# An antibody Fv modelled against a DUF4258 domain

An arginine projecting from a helix is the landmark of this site on the target, a DUF4258 domain-containing protein from Pseudomonadota. All structures and binding outcomes described here were computed, not measured.

Target sequence: MIRYDTHAEFQIVRRGIPLAWVEETLASPDETEVKDSKRSFLKCYTERGKMLRVVVRESDPRYVITAYFDRRKPCA

Starting Fv: VH: EVQLQESGPGLVKPSQSLSLTCTVTGYSITSKAEWNWLRQLPGNKLEWMGYIDYLGITEYNPSLKRRISITRDTSKNQFFLQLNSVTTEDTATYYCARLRFVDGILMIYWGQGTSVTVSS VL: DIQMTQTTSSLSASLGDRVTISCRASQDINKKLNWYQQKPDGTVKLLIYYADKLFSGVPSRFSGSGSGTDYSLTISNLDQDDIATYFCQQARRDPVTFGGGTKLEIK

Predicted structure:
Amino acid sequence: MIRYDTHAEFQIVRRGIPLAWVEETLASPDETEVKDSKRSFLKCYTERGKMLRVVVRESDPRYVITAYFDRRKPCA
Amino acid sequence: EVQLQESGPGLVKPSQSLSLTCTVTGYSITSKAEWNWLRQLPGNKLEWMGYIDYLGITEYNPSLKRRISITRDTSKNQFFLQLNSVTTEDTATYYCARLRFVDGILMIYWGQGTSVTVSS
Amino acid sequence: DIQMTQTTSSLSASLGDRVTISCRASQDINKKLNWYQQKPDGTVKLLIYYADKLFSGVPSRFSGSGSGTDYSLTISNLDQDDIATYFCQQARRDPVTFGGGTKLEIK
């Protein structure tokens, strides 16, 4: 079961990111990265032309810390 | 008690860059919050410019069309606004602000404001 | 973007009066609406959040109401300290947006 940090869920909704896209990115990412005890799942969304980055706790990848379209990571 | 204080030049020439500093005391900018820049244009027109959050992630108002950059220095507990290629239409009072979520409800805590005039 | 409209730009009233300031959103903002007071010196303070919740330390003579697209701020028993401009602000979607403000003057 996916859980959101309370701050993160509100930010994600405000950013206009469908929660379904967060779920899709966790389930079927195009890339993953690990940095600073956080794990990122990345997926290209052609509607936005950018990678959606979903950041989770490395120790608990069901816990979403934040999600955003990463301006520095174009769709590959 | 959390305090936010804007500083920077009050006068900037057209086509140059506007640079402002927000100095935060009483609260770490790495603690949960969004660290925002807002401005008040003539006619009481309040505009959200963007933020850098506690994770260092930035979001900008699309109206500023990548003229805007918000950065931070966590060791000085400061965050910064840079607005490139300014015109007289960027003349405004600039505020930094802490946006905080309490039970999913957004609250804005404003700095003091600093006046910036863009004039040749 | 969600447009916020305050149709009354200026309002004049007497001490002790009750006034209501209106704010309309261009789409449903699900009560994600704040009210701010800007004093003449430029100081801005939060009054009401989530449409109808009073922020800590704000006098109870301030109240908010509304849902959907239509919201209002009511100030009862007007005091000299209430001379200010009042702004609504939506927090439903980035970019956060503000109404044009309602300037309150007291005779």
């Amino acid at each position: 079961m996916i859980r959101y940090d309370t701050h993160a869920e509100f930010q994600i909704v405000r950013r206009g990111i469908p929660l379904a896209w967060v779920e899709e990115t966790l389930a079927s990412p195009d890339e993953t990265e690990v940095k600073d005890s956080k794990r990122s799942f990345l997926k290209c969304y052609t509607e936005r032309g950018k990678m959606l980055r979903v950041v989770v706790r490395e120790s608990d990848p069901r816990y979403v810390i934040t999600a955003y379209f990463d301006r520095r990571k174009p769709c590959a | 008690e959390v305090q936010l204080q804007e500083s920077g030049p009050g006068l900037v020439k057209p086509s140059q860059s506007l640079s402002l500093t927000c100095t935060v005391t009483g609260y770490s900018i790495t603690s949960k919050a969004e660290w925002n820049w807002l401005r008040q244009l003539p006619g009481n027109k309040l505009e959200w410019m963007g933020y850098i959050d506690y994770l260092g992630i930035t979001e900008y108002n699309p109206s500023l069309k990548r003229r805007i950059s918000i950065t931070r220095d966590t060791s000085k507990n400061q965050f910064f606004l840079q607005l490139n290629s300014v015109t007289t239409e960027d003349t405004a009072t600039y505020y930094c602000a802490r946006l905080r979520f309490v039970d999913g409800i957004l609250m804005i805590y404003w700095g003091q404001g600093t006046s910036v005039t863009v004039s040749s | 973007d969600i447009q916020m409209t305050q149709t009354t730009s200026s309002l004049s009233a007497s001490l002790g009066d009750r006034v209501t300031i209106s704010c309309r959103a261009s789409q449903d903002i699900n009560k994600k609406l704040n009210w701010y007071q800007q004093k003449p010196d430029g100081t801005v303070k939060l009054l009401i959040y989530y449409a109808d919740k009073l922020f800590s330390g704000v006098p109870s003579r301030f109240s908010g109401s509304g849902s959907g697209t239509d919201y209002s701020l009511t100030i009862s028993n007007l005091d000299q300290d209430d001379i200010a401009t009042y702004f609504c602000q939506q927090a439903r979607r980035d970019p956060v947006t503000f109404g044009g403000g309602t300037k309150l003057e007291i005779k």

Binder residues carry HC (heavy chain) or LC (light chain) and are numbered sequentially along each chain, not by an antibody scheme. Unprefixed residues, such as that arginine, Arg14, belong to the target. Each variant was built on and compared with the parent sequence, the best design at that point.

## LC Arg92Gln/Asp94Asn

In CDR-L3, LC Arg92 grazed Arg14, while LC Asp94 held it through a salt bridge and a backbone hydrogen bond. In complex with the target, this variant was predicted to be affinity-neutral and was not retained. LC Asn94 kept the backbone bond and hydrogen-bonded to Arg14 in place of the salt bridge, suggesting that a neutral amide could serve here.

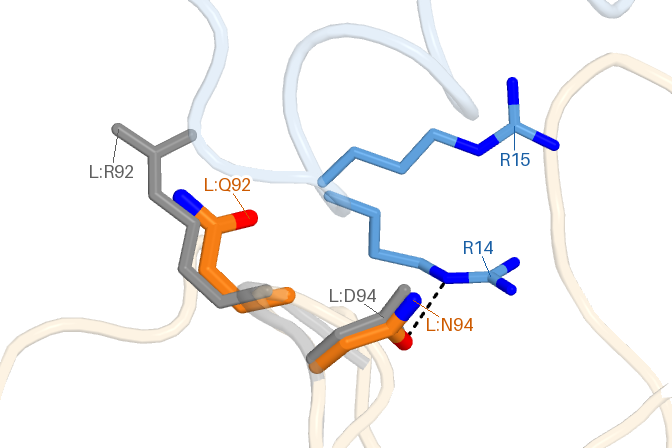
LC Arg92Gln/Asp94Asn near Arg14 and Arg15, with old side chains gray, new ones orange and target residues blue. In every panel, a dashed line is a polar contact in that particular model; the description keeps to bonds found in a majority of the models.

## HC Ile57Thr, LC Asp94Ser

HC Ile57, in CDR-H2, rested against the strand residues Thr66 and Tyr68, and LC Asp94 paired with Arg14. With these replacements introduced, predicted binding weakened. HC Thr57 reached only Tyr68, and LC Ser94 kept only the backbone bond. HC Asp53 also lost its salt bridge to Arg15, and HC Thr58 its bonds to Arg71, so a looser hold on the arginines probably contributed.

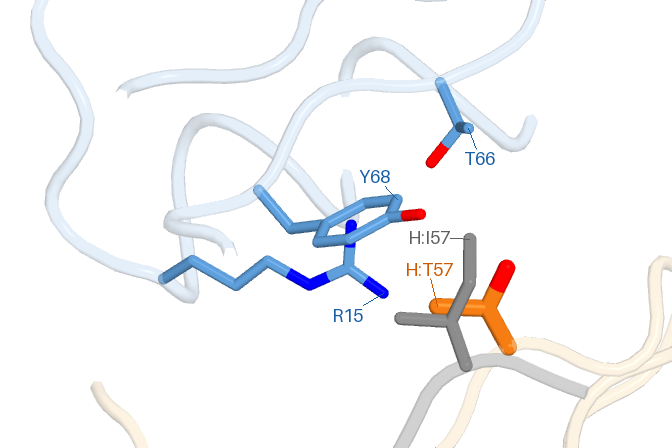
HC Ile57Thr with Arg15, Thr66 and Tyr68.

## HC Glu34Gln, LC Arg93Ser

HC Glu34, in CDR-H1, hydrogen-bonded to Gln11 and formed a salt bridge with Arg14, against which LC Arg93 also lay. These replacements brought a large decline in predicted binding. The Fv could not be placed reliably on the target. Removing the negative charge beside Arg14 was a plausible cause, although neither replacement was tested alone.

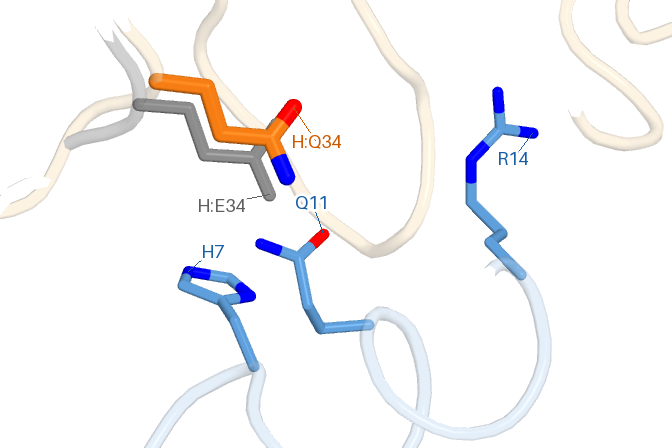
HC Glu34Gln with His7, Gln11 and Arg14.

## HC Ile57Val/Phe101Tyr

HC Ile57 touched Thr66 and Tyr68, while HC Phe101, in CDR-H3, lay against His7, Phe10 and Gln11 on the helix. The modelled association seemed to improve, and this variant became the parent sequence. HC Val57 retained only Tyr68, so the Thr66 contact appeared dispensable. HC Tyr101 stayed against His7 and Phe10 and added a hydrogen bond to Arg14, a possible source of the gain. LC Arg93 bonded to the Val13 backbone, as it had in the first two variants.

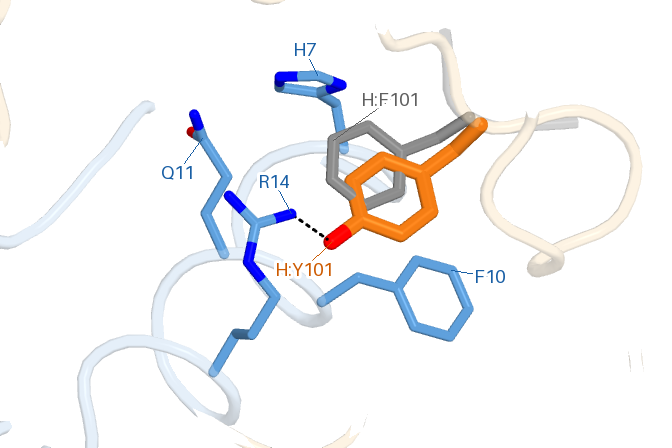
HC Phe101Tyr with His7, Phe10, Gln11 and Arg14.

## HC Glu34Gln/Asp53Lys

Both original carboxylates hydrogen-bonded to Gln11, with HC Glu34 also paired to Arg14 and HC Asp53 to Arg15. The variant was predicted to be strongly affinity-reducing. No dependable binding orientation emerged, perhaps because one acid was neutralized and the other made positive opposite adjacent arginines.

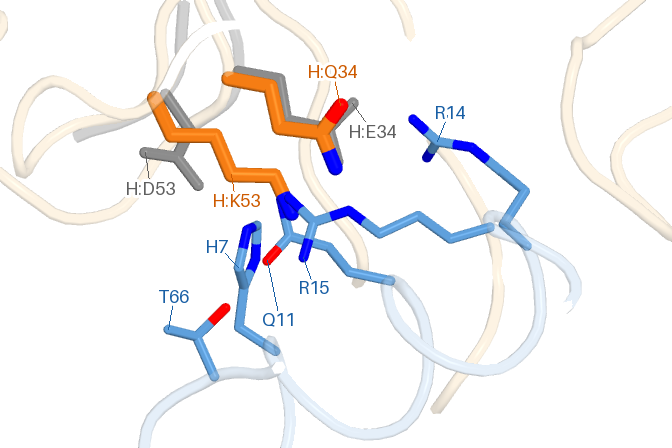
HC Glu34Gln/Asp53Lys laid onto the parent's pose, with His7, Gln11, Arg14, Arg15 and Thr66.

## HC Glu34Ser/Leu55Ile

HC Glu34 linked Gln11 and Arg14, and HC Leu55 leaned on Thr66. When both were replaced, computed binding weakened greatly. The model again settled on no trustworthy complex. Serine lacks glutamate's reach and charge, which may explain this, though the branched isoleucine could have contributed.

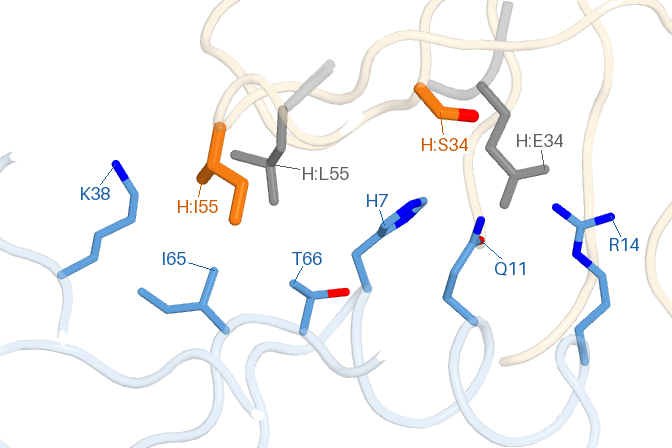
HC Glu34Ser/Leu55Ile with His7, Gln11, Arg14, Lys38, Ile65 and Thr66.

## HC Glu34Leu/Thr58Leu

HC Glu34 engaged Gln11 and Arg14, while HC Thr58 bonded to the loop residue Arg71 through both backbone and side chain. The result was a steep fall in predicted binding. HC Leu34 nestled against His7 and Gln11 without the polar bonds, HC Leu58 kept only its backbone bond, and HC Asp53 released Gln11. Nonpolar contact apparently could not substitute for this polar network.

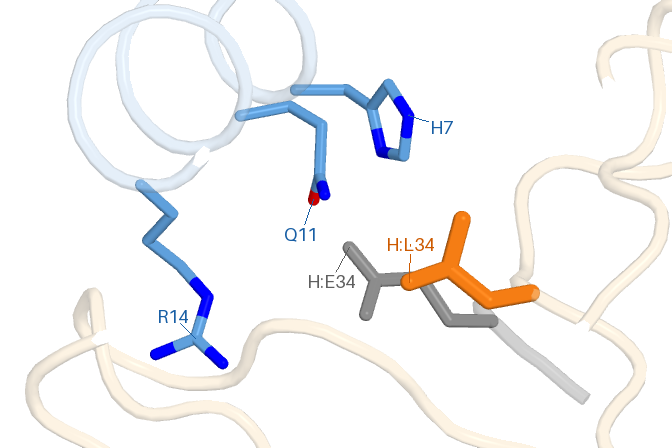
HC Glu34Leu with His7, Gln11 and Arg14.

## HC Tyr101Leu/Gly104Lys

In CDR-H3, HC Tyr101 contacted His7, Phe10 and Arg14, and HC Gly104 only brushed Phe10. The predicted association appeared to strengthen, and both replacements were carried forward. HC Leu101 touched only Phe10, which HC Leu99 now joined, while HC Lys104 made no persistent contact. The tyrosine's bond to Arg14 was thus unnecessary, and a better hydrophobic fit around Phe10 may have outweighed its loss.

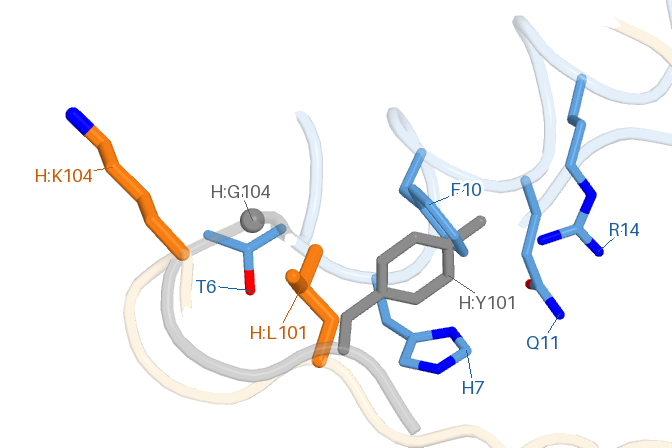
HC Tyr101Leu/Gly104Lys with Thr6, His7, Phe10, Gln11 and Arg14.

## HC Lys32Glu/Thr58Ile

HC Lys32, in CDR-H1, formed a salt bridge with Asp5 and lay against His7, while HC Thr58 held Arg71. In the modelled complex, this variant was strongly affinity-reducing. HC Glu32 put a negative charge beside Asp5, HC Ile58 lost hold of Arg71, and HC Leu99 left Phe10. Repulsion and lost bonds probably both mattered.

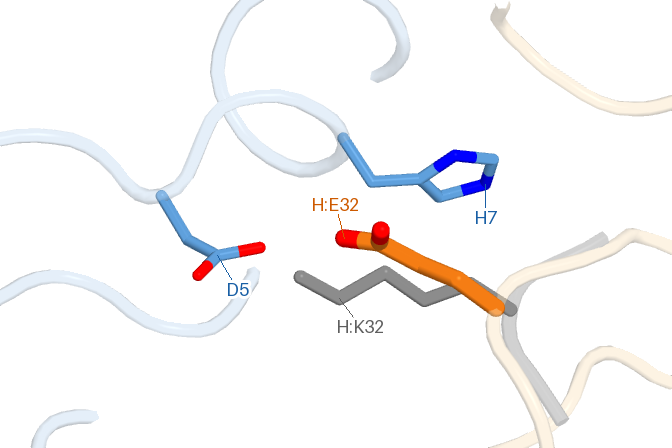
HC Lys32Glu with Asp5 and His7.

## HC Tyr51Phe, LC Arg92Asn

HC Tyr51, in CDR-H2, hydrogen-bonded to Arg15, whereas LC Arg92 only skimmed Val13 and Arg14. Once these replacements were introduced, predicted binding weakened sharply. Lacking the hydroxyl, HC Phe51 scarcely met Arg15. The bonds from HC Asp53 to Gln11 and from HC Thr58 to Arg71 also disappeared, although HC Glu59 gained a salt bridge with Arg71. The hydroxyl may have helped position CDR-H2, but its effect was not isolated.

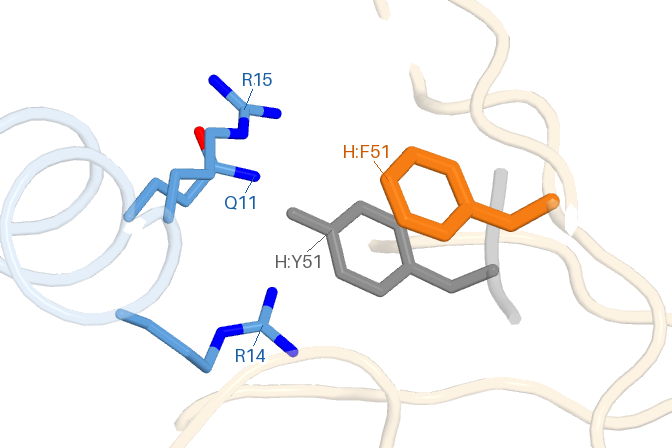
HC Tyr51Phe with Gln11, Arg14 and Arg15.

## HC Glu34Pro/Leu99Val

HC Glu34 contacted His7, Gln11 and Arg14, and HC Leu99 sat against Phe10. Replacing them gave a large decline in computed binding. No credible arrangement of the complex was found. Proline removed the carboxylate and may have distorted the backbone, while the shorter valine might not have reached Phe10.

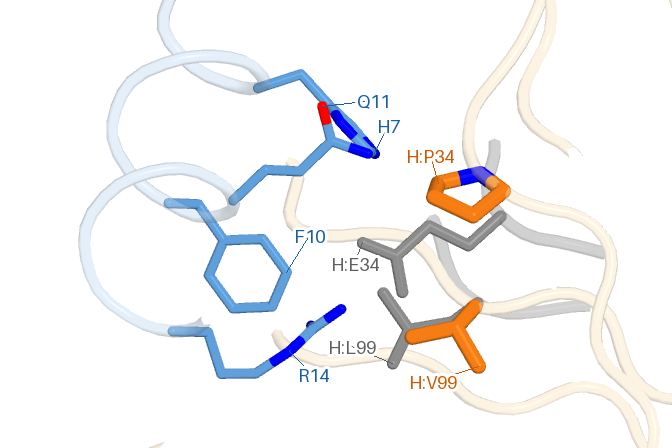
HC Glu34Pro/Leu99Val laid onto the parent's pose, with His7, Phe10, Gln11 and Arg14.

## HC Lys32Glu, LC Arg92Gln

HC Lys32 paired with Asp5, and LC Arg92 lay at the fringe of Val13 and Arg14. The modelled association seemed to deteriorate markedly. HC Glu32 gained a hydrogen bond to His7 but again faced Asp5, and HC Leu99 again left Phe10. Because LC Arg92Gln had been tolerated in an earlier pairing, the heavy-chain charge reversal was the likelier cause.

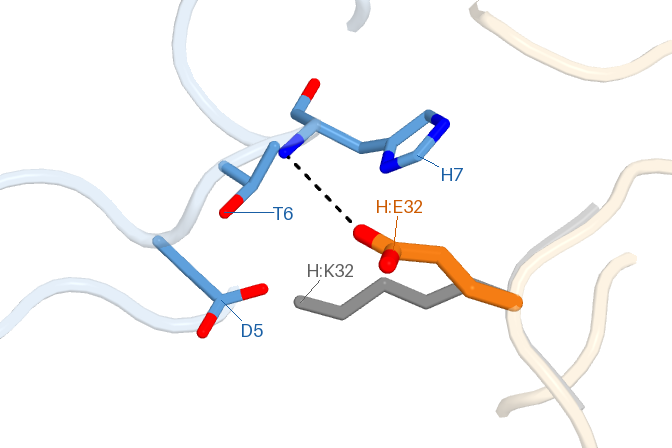
HC Lys32Glu with Asp5, Thr6 and His7.

## LC Ala91Leu/Val96Ala

Both original CDR-L3 residues made only glancing contact with Arg14. The variant was predicted to be affinity-enhancing and became the parent sequence. LC Leu91 remained marginal to Arg14, and LC Ala96 had no stable target contact. The contacts did not explain the gain.

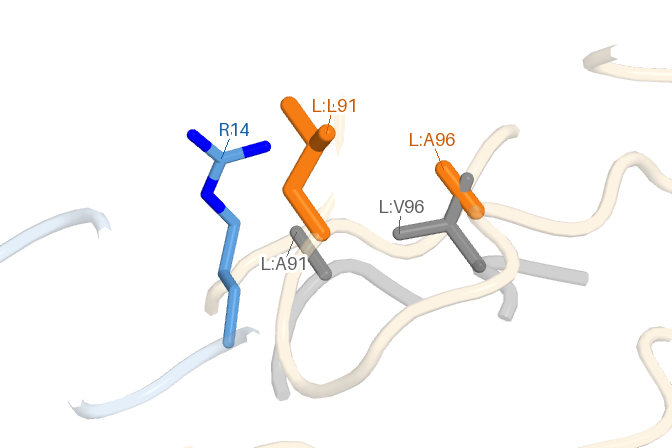
LC Ala91Leu/Val96Ala with Arg14.

## HC Thr58Asp, LC Tyr50Leu

HC Thr58 hydrogen-bonded to Arg71, and LC Tyr50, in CDR-L2, grazed Phe10. With these replacements, predicted binding stayed about the same, and the parent sequence was kept. HC Asp58 preserved the backbone bond and formed a salt bridge with Arg71, while LC Leu50 lost touch with the target and HC Tyr54 left His7. Aspartate seemed a workable substitute for threonine.

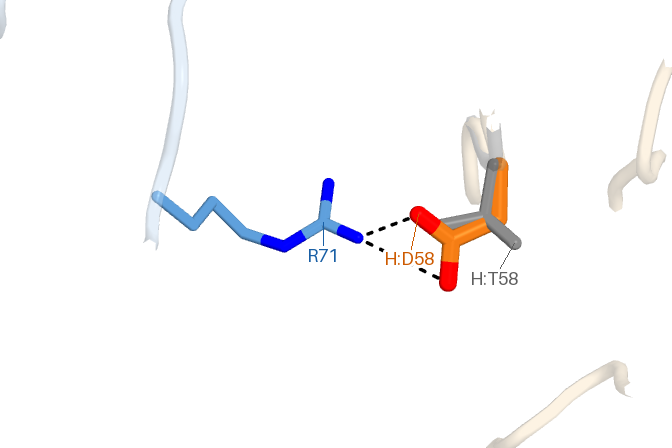
HC Thr58Asp with Arg71.

## HC Thr58Lys, LC Arg93Tyr

HC Thr58 held Arg71, while LC Arg93 bonded to the Val13 backbone and lay against Gly16. Introducing the pair produced a decline in predicted binding. HC Lys58 hardly reached the like-charged Arg71, and HC Tyr60 lost its contact there too. LC Tyr93 touched Val13 without the hydrogen bond. Losses at either position could have been responsible.

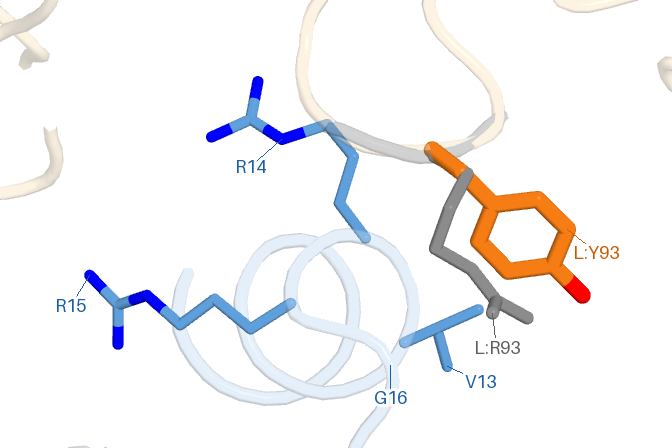
LC Arg93Tyr with Val13, Arg14, Arg15 and Gly16.

## HC Thr58Gln, LC Arg93Tyr

As before, HC Thr58 bonded to Arg71 and LC Arg93 to the Val13 backbone. The computed association appeared to deteriorate. HC Gln58 kept only the backbone bond, and LC Tyr93 rested on Val13 and Arg14. This and the preceding variant shared the tyrosine, but both also lost the side-chain bond to Arg71, leaving the cause unresolved.

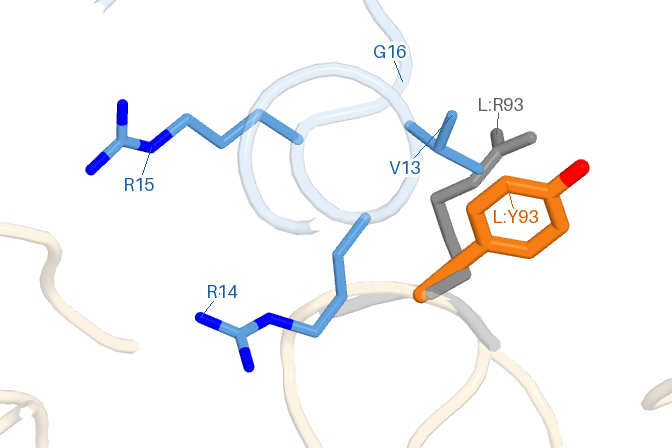
LC Arg93Tyr beside Val13, Arg14, Arg15 and Gly16.

## Final design and target preferences

The best design combined HC Ile57Val/Phe101Leu/Gly104Lys with LC Ala91Leu/Val96Ala. Its interface was modelled with confidence, and it was predicted to bind far better than the starting Fv.

Final Fv: VH: EVQLQESGPGLVKPSQSLSLTCTVTGYSITSKAEWNWLRQLPGNKLEWMGYIDYLGVTEYNPSLKRRISITRDTSKNQFFLQLNSVTTEDTATYYCARLRLVDKILMIYWGQGTSVTVSS VL: DIQMTQTTSSLSASLGDRVTISCRASQDINKKLNWYQQKPDGTVKLLIYYADKLFSGVPSRFSGSGSGTDYSLTISNLDQDDIATYFCQQLRRDPATFGGGTKLEIK

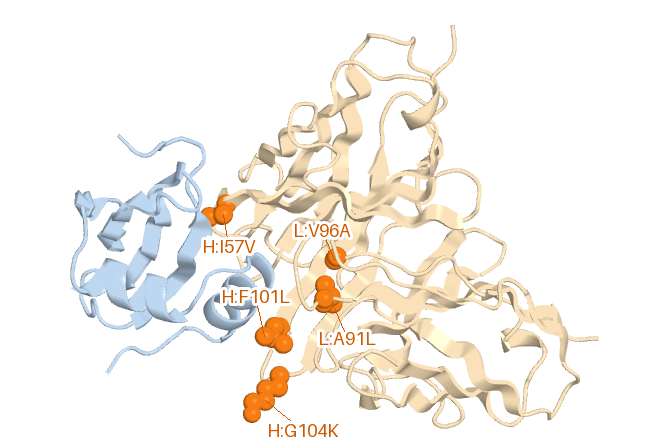
The final complex, with the target pale blue, the binder pale orange and side chains differing from the start as orange spheres.

Although replacements were only tested in pairs, the predictions favored a polar network around Gln11, Arg14 and Arg15, supplied by the acids HC Glu34, HC Asp53 and HC Glu59 and the hydroxyl of HC Tyr51. Asp5 was best met by the positive HC Lys32, and Arg71 by threonine or aspartate at HC position 58. On the light chain, the models favored LC Arg93 bonding to the Val13 backbone and aspartate or asparagine at LC position 94 facing Arg14. Phe10 suited hydrophobic cover from HC Leu99, HC Leu101 and HC Leu106.

The predictions argued most consistently against replacing HC Glu34 or placing an acid beside Asp5. They also disfavored variants that removed the HC Tyr51 hydroxyl, set lysine against Arg15 or Arg71, or gave up the side-chain bond to Arg71.